The target was ubiquinone biosynthesis accessory factor UbiK from Pleurodeles waltl.

Target sequence: MLATPTLVDLIRQLESTLEKHTVMFVNGFHAIQDFKTAMEAQLEATQIETGLLLADHAKLNELVDETEFTLTSLRTTVLALQDQLKTLKKEGERA

Starting minibinder sequence: KLKKLIEEFEDIGDDFEEDYEDVLDEYEDLYKKAKKKGLGPDDPRYIKGMMKLLKKAYKILIKYQKKDDKILKKIIKEIDKILDDFDDD

Computed backbone of the complex, before any changes:
Amino acid sequence: MLATPTLVDLIRQLESTLEKHTVMFVNGFHAIQDFKTAMEAQLEATQIETGLLLADHAKLNELVDETEFTLTSLRTTVLALQDQLKTLKKEGERA
Amino acid sequence: KLKKLIEEFEDIGDDFEEDYEDVLDEYEDLYKKAKKKGLGPDDPRYIKGMMKLLKKAYKILIKYQKKDDKILKKIIKEIDKILDDFDDD
Repeated sequence: MLATPTLVDLIRQLESTLEKHTVMFVNGFHAIQDFKTAMEAQLEATQIETGLLLADHAKLNELVDETEFTLTSLRTTVLALQDQLKTLKKEGERA
Repeated sequence: KLKKLIEEFEDIGDDFEEDYEDVLDEYEDLYKKAKKKGLGPDDPRYIKGMMKLLKKAYKILIKYQKKDDKILKKIIKEIDKILDDFDDD
């Protein structure tokens, strides 16, 4: 079916939510990275070397890598959806 | 169908914000407890607490990124159906 007022509203809502979630995850990741960097400076200042802290730090680095991978995967999905929405808008205009 | 999926997509964001705010509250609580005990920011007990909350924060971020990816793939499939209707005409 061609684009209707209801479909146009849904596309607008979806695009708004895409933008919100994109900003939210990127800002959240950068904020968490800033906390990690501050913690690393504190860790260096203490000159404390315990097995538990080193293991926890290694796990944090693994989680950073996983977060970056997951964010990249999500970005690819977002781009695919954005291409679909462009096509859908174009089909609605030709009606 | 599409409207319901978009509502689920919005809900994922709201749930993330709730979980993320809970972690920020835990960070504030950790800071306040360390300050009351006279622990400086360099104290290993405080740093260990920070690492624990950082792990939680990264896991929350990964969780909701994956939920978003899953719901968006469903939305993509629904839009494919709409586009196919254009082709069938």

Nothing was measured in the laboratory: all structures and effects on binding were computed predictions.

## Candidate 1: D69N

With D69N, in binder helix 2, predicted affinity fell sharply. The aspartate had hydrogen-bonded to target T77, and the variant could not be placed reliably on the target. Asparagine is nearly the same size but neutral, so the charge may have mattered. The starting design remained the incumbent.

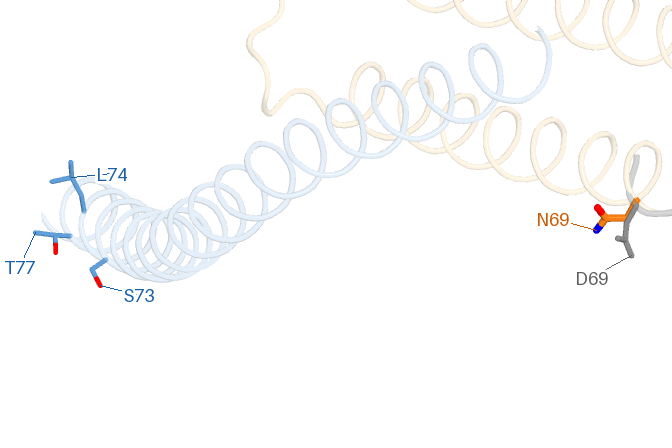
D69N near target S73, L74 and T77, with the old side chain gray, the new one orange and target residues blue. Throughout, dashed lines are the polar contacts of just the one model drawn; the description keeps to bonds found in a majority of the models.

## Candidate 2: Y58E

Y58E, in helix 2, was predicted to be highly damaging and was not kept. The tyrosine had rested against target F29, I32, Q33, K36, L60, L63 and V64 and hydrogen-bonded to Q33. Glutamate made only a salt bridge to target K36, apparently poor compensation for an aromatic ring covering a largely nonpolar surface.

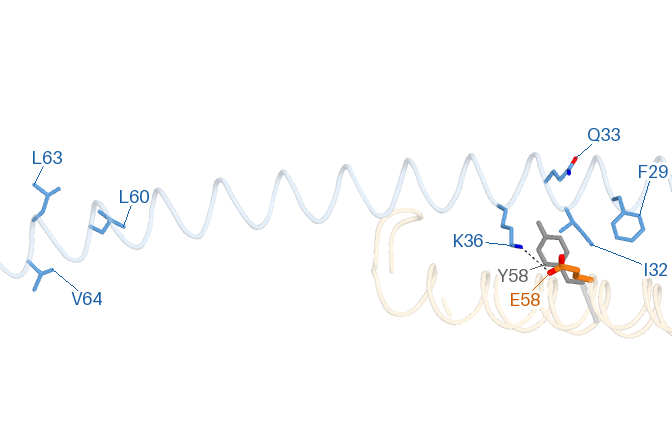
Y58E with target F29, I32, Q33, K36, L60, L63 and V64.

## Candidate 3: M51F, L54V, L83F

This helix 2 combination was predicted to bind much worse and was dropped. Binder F51 retained the methionine's contacts with target M39, L53, D56 and L60 but lost H57. The shorter V54 still met target F35, M39 and L60 but no longer reached K36, while F83 kept target T87 and L88. All the side chains stayed hydrophobic, suggesting that shape mattered, although no single substitution could be blamed.

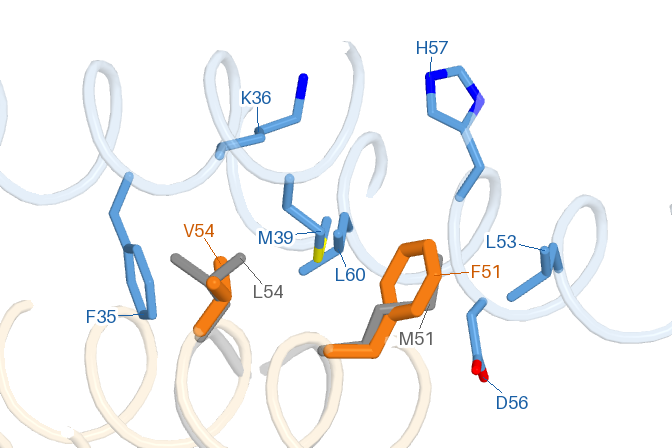
M51F and L54V with target F35, K36, M39, L53, D56, H57 and L60.

## Candidate 4: F16I

F16I, in helix 1, was predicted to be tolerated, leaving the incumbent in place. Isoleucine lay against target M24 and F25, as phenylalanine had, so an aromatic ring seemed unnecessary. Nearby binder residues gained contacts with target H21, while some packing elsewhere was lost.

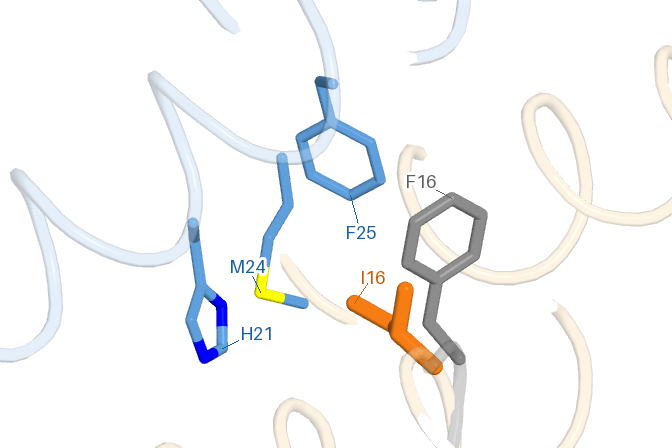
F16I with target H21, M24 and F25.

## Candidate 5: M51E, I62K, F86D

Predicted affinity decreased greatly with these helix 2 substitutions, which were discarded. Binder M51 had nestled among target M39, L53, D56, H57 and L60; I62 had met target E66 and T67; and F86 had touched target M1, L88 and E91. No dependable binding arrangement emerged. Charging these hydrophobic positions probably disrupted packing, and the new acids may have been repelled by target D56 and E91.

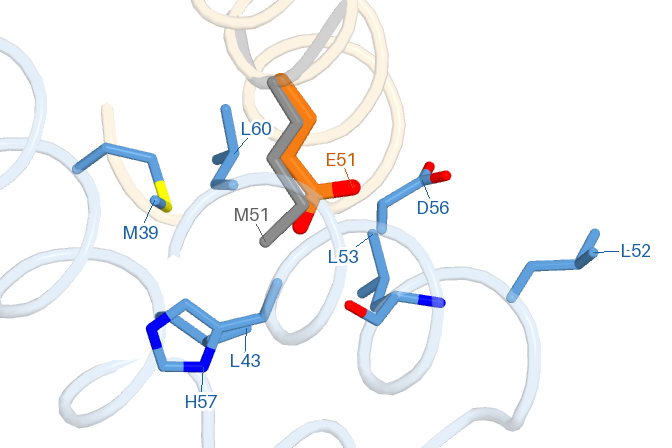
M51E, laid onto the earlier design's pose, with target M39, L43, L52, L53, D56, H57 and L60.

## Candidate 6: M51K, D68N, L72F

The candidate carrying these helix 2 substitutions was expected to be a far weaker binder and was set aside. Its position on the target was uncertain. Lysine put a charge at the mostly nonpolar site of binder M51, asparagine neutralized an acid that had hydrogen-bonded to target H21, and phenylalanine added bulk against target L18 and T77. Any of these could have contributed.

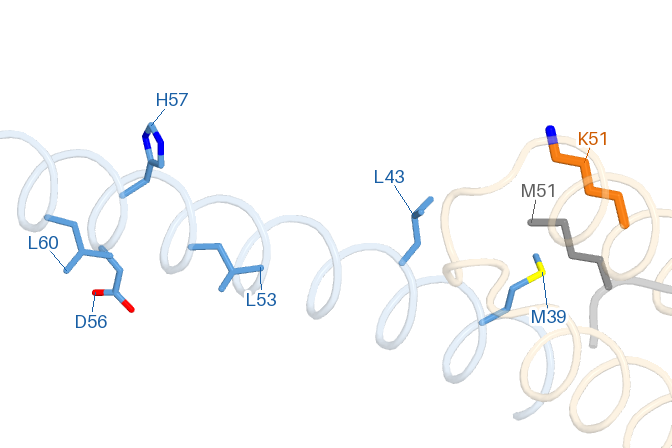
M51K with target M39, L43, L53, D56, H57 and L60.

## Candidate 7: F9H, P41Q, I79W

Combining F9H in helix 1, P41Q in the loop and I79W in helix 2 lowered predicted affinity, so the incumbent stood. Binder H9 gained a hydrogen bond to target H21 but lost the phenylalanine's contact with L14. Binder Q41 still touched target Q42. The tryptophan reached beyond target Q84 to L7, I11, L85 and L88, while binder E10 lost its hydrogen bond to target T17. Broader packing at one position did not ensure a better design.

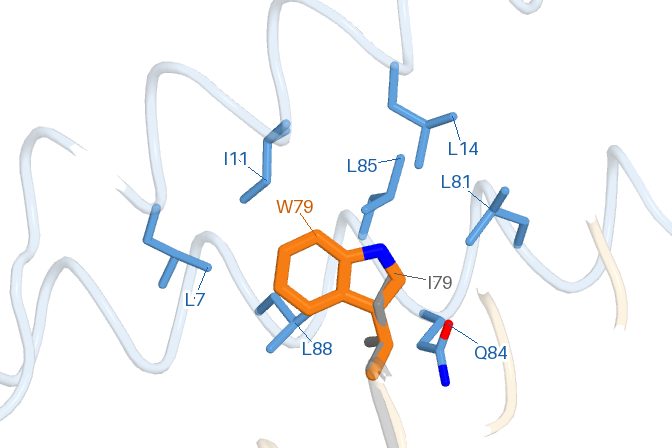
I79W with target L7, I11, L14, L81, Q84, L85 and L88.

## Candidate 8: D68N

On its own, D68N in helix 2 was predicted to bind far worse and was rejected. Asparagine stayed against target F25 and L74 but lost both the packing and the hydrogen bond to H21. This suggested that a carboxylate was the better partner for that histidine. The substitution could also account for much of the loss in candidate 6.

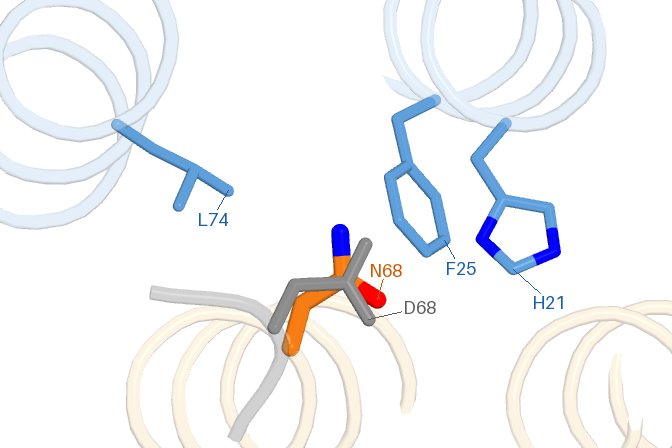
D68N with target H21, F25 and L74.

## Candidate 9: F16W

F16W, in helix 1, caused a steep fall in predicted affinity and was not retained. Tryptophan kept target M24 and F25 and added H21, but the binder shifted. Binder Y20 left target I32, and binder M51 left target D56 and L60. Since isoleucine had been tolerated here, the larger ring probably did not fit without disturbing the wider interface.

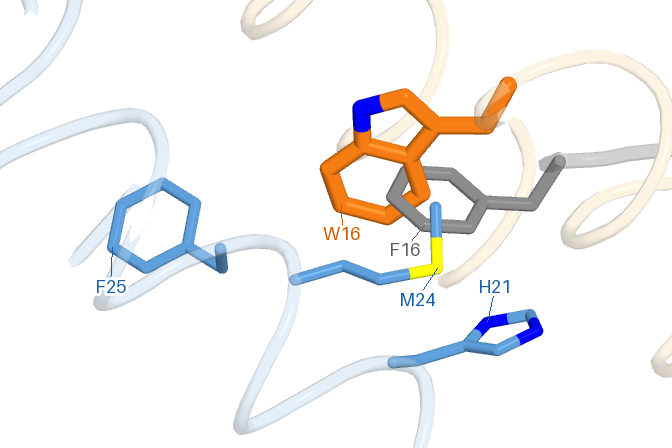
F16W with target H21, M24 and F25.

## Candidate 10: Y20N, K48Y, I62L

Y20N in helix 1, together with K48Y and I62L in helix 2, was predicted to be very damaging and was abandoned. Binder Y20 had covered target G28 and I32, whereas asparagine made no lasting contact. Binder Y48 still met target L53, and L62 kept target E66 but exchanged T67 for T70. Removal of the ring at position 20 was a plausible cause, but binder M51 also lost target L53 and L60.

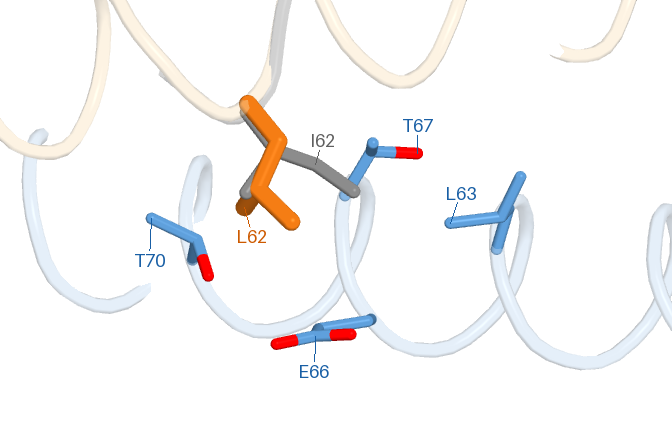
I62L with target L63, E66, T67 and T70.

## Candidate 11: E10D, Y20T, D42K

Predicted affinity dropped heavily with E10D and Y20T in helix 1 and D42K in the loop, and none was kept. The complex could not be modelled with confidence. The shorter aspartate may have missed the hydrogen bonds from binder E10 to target Q13 and T17. Threonine removed the ring over target G28 and I32, and lysine reversed a charge beside target T46. Their separate effects were unresolved.

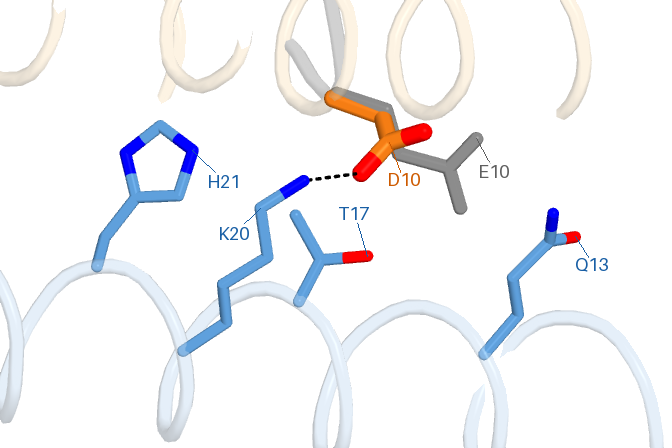
E10D with target Q13, T17, K20 and H21.

## Candidate 12: E17K

With E17K, in helix 1, predicted affinity rose, and this candidate became the incumbent. Glutamate had formed a salt bridge with target K20 and touched M24, whereas lysine had no persistent partner. The local contacts did not explain the gain. Farther away, binder Q65 gained a hydrogen bond to the backbone of target L71, and binder D69 met target L74, perhaps reflecting a small adjustment in fit.

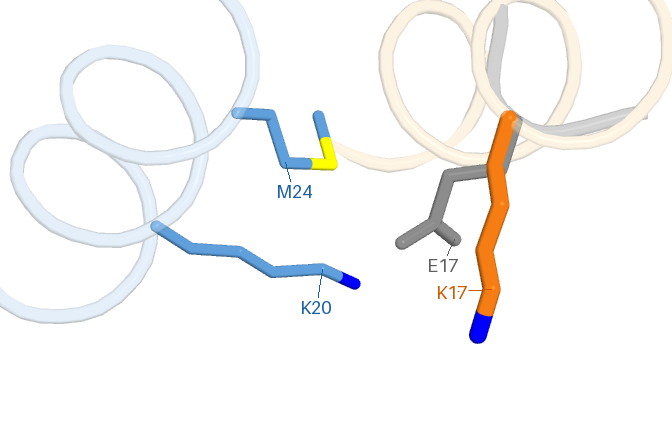
E17K with target K20 and M24.

## Candidate 13: Y58F

Y58F, in helix 2, left predicted affinity essentially unchanged and was not adopted. Phenylalanine gave up the hydrogen bond to target Q33 but preserved the tyrosine's packing and added T67. Taken with Y58E, this implied that the ring mattered more than the hydroxyl.

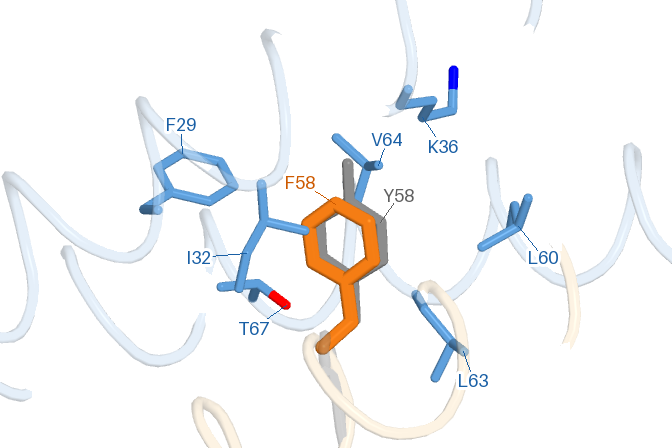
Y58F with target F29, I32, K36, L60, L63, V64 and T67.

## Candidate 14: M50Q, Q65A, D69E

These helix 2 substitutions were predicted to be advantageous, and all joined E17K in the new incumbent. Binder Q50 kept the contact with target M39. Binder A65 retained target F25 but gave up T70, L71 and L74. The longer E69 kept target L74 and the hydrogen bond to T77, while adding one to S73 and packing against both hydroxyl-bearing residues. Unlike D69N, it preserved the charge, and the small alanine may have made room for it. The gain could be credited only to the combination.

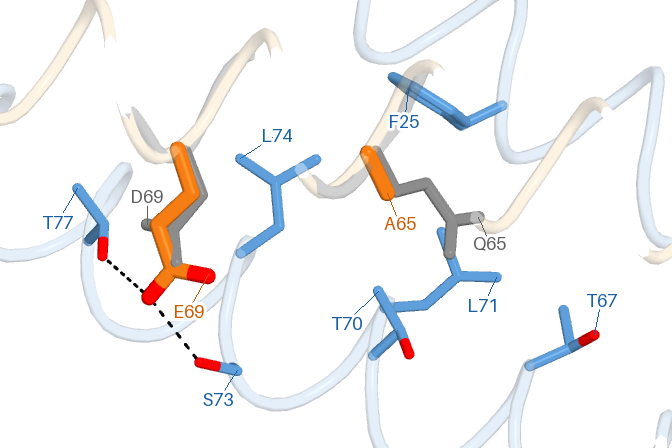
Q65A and D69E with target F25, T67, T70, L71, S73, L74 and T77.

## Candidate 15: Y27F

Y27F, in helix 1, was predicted to bind about as well as the incumbent, which was retained. Either ring lay against target F35, so the hydroxyl appeared dispensable. Binder L24 also came to touch F35, while binder P41 lost a backbone hydrogen bond to target Q42.

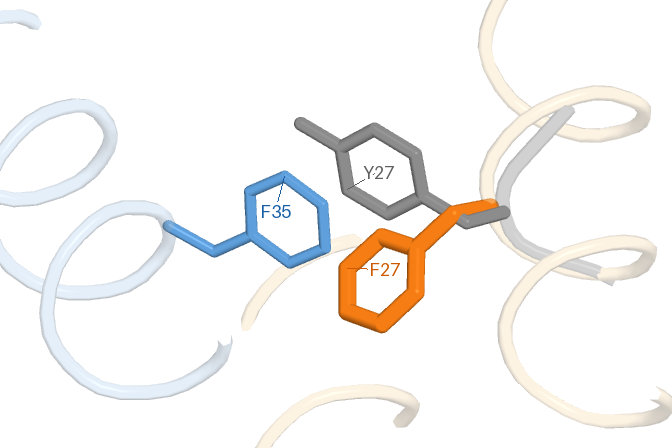
Y27F with target F35.

## Candidate 16: I79V

The helix 2 substitution I79V made little difference to predicted affinity and was not carried forward. Valine touched target Q84 just as isoleucine had, suggesting that the extra carbon contributed little.

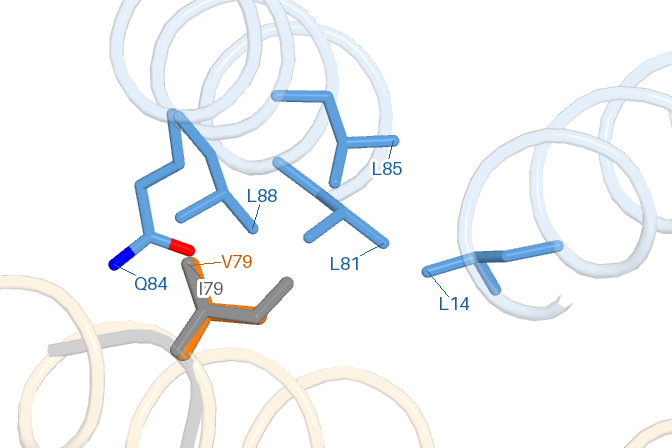
I79V with target L14, L81, Q84, L85 and L88.

## Candidate 17: K59E, D68E, F86M

This helix 2 combination was expected to be a weaker binder and did not replace the incumbent. Binder E59 still touched target L63, E68 preserved the hydrogen bond to target H21, and M86 added target L2 to L88 and E91. However, salt bridges from binder D14 to target K20 and from binder K55 to target D56 disappeared. These indirect losses may have explained the decline, but could not be traced to one substitution.

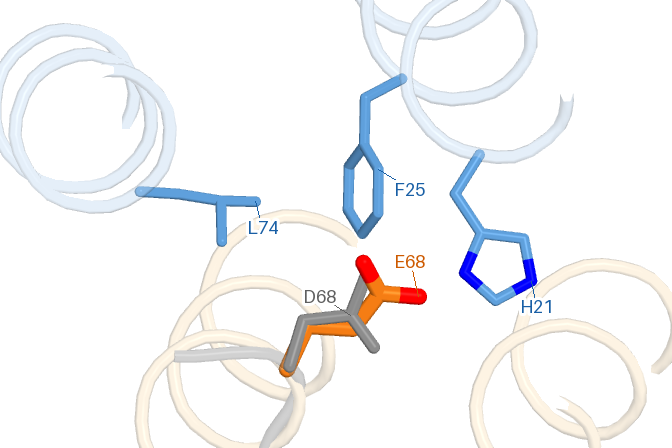
D68E with target H21, F25 and L74.

## Candidate 18: Y20F, L61F, F86D

Predicted affinity decreased with Y20F in helix 1 and L61F and F86D in helix 2, and the incumbent was kept. Binder F20 still covered target G28 and I32. Binder F61 kept target F25, F29 and I32 but traded T67 for G28, and binder Y64 lost target F25. Binder D86 gave up packing on target L88 and placed a negative charge near E91. That repulsion and the added bulk at position 61 were both plausible causes.

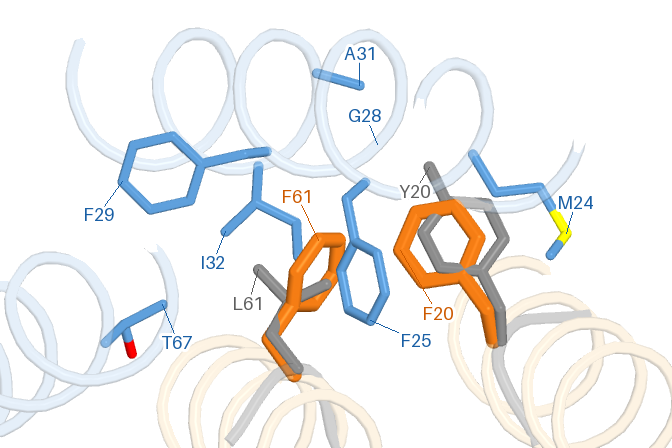
L61F and Y20F with target M24, F25, G28, F29, A31, I32 and T67.

## Final design

The best design was candidate 14, carrying E17K, M50Q, Q65A and D69E. It had a confidently modelled interface and was predicted to bind far better than the starting design.

Final sequence: KLKKLIEEFEDIGDDFKEDYEDVLDEYEDLYKKAKKKGLGPDDPRYIKGQMKLLKKAYKILIKYAKKDEKILKKIIKEIDKILDDFDDD

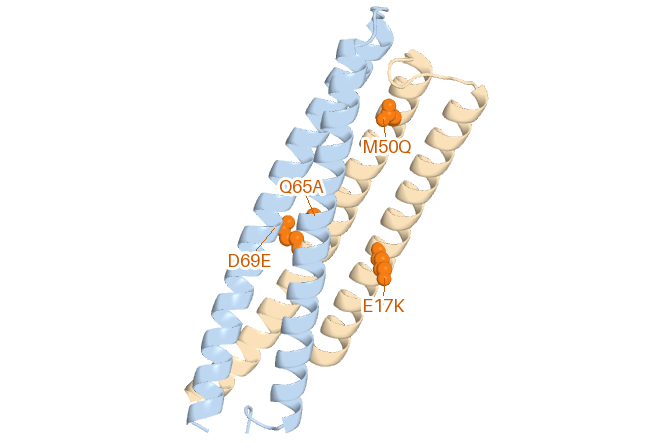
The final complex, with the target pale blue, the binder pale orange and side chains differing from the start as orange spheres.

The predictions favored a long, closely fitted hydrophobic face. Binder position 58 suited an aromatic ring, tyrosine or phenylalanine, against target F29, I32, L60 and V64. Position 16 suited phenylalanine or isoleucine against target M24 and F25. The evidence for keeping binder F9, Y20, M51, L54, L61, I62 and F86 was less direct, since they were changed only in combinations. Conservative substitutions at binder positions 27 and 79 were tolerated.

Among polar contacts, the predictions favored aspartate at binder position 68, facing target H21, and an acid at 69, facing target T77. Glutamate at 69 did best in combination with A65 and Q50. Lysine was preferred to glutamate at binder position 17, despite the lost salt bridge. The clearest changes to avoid were asparagine at binder positions 68 or 69, glutamate at 58 and tryptophan at 16. Combinations that put a charge at 51 or 86, or a small polar residue at 20, were also predicted to weaken binding.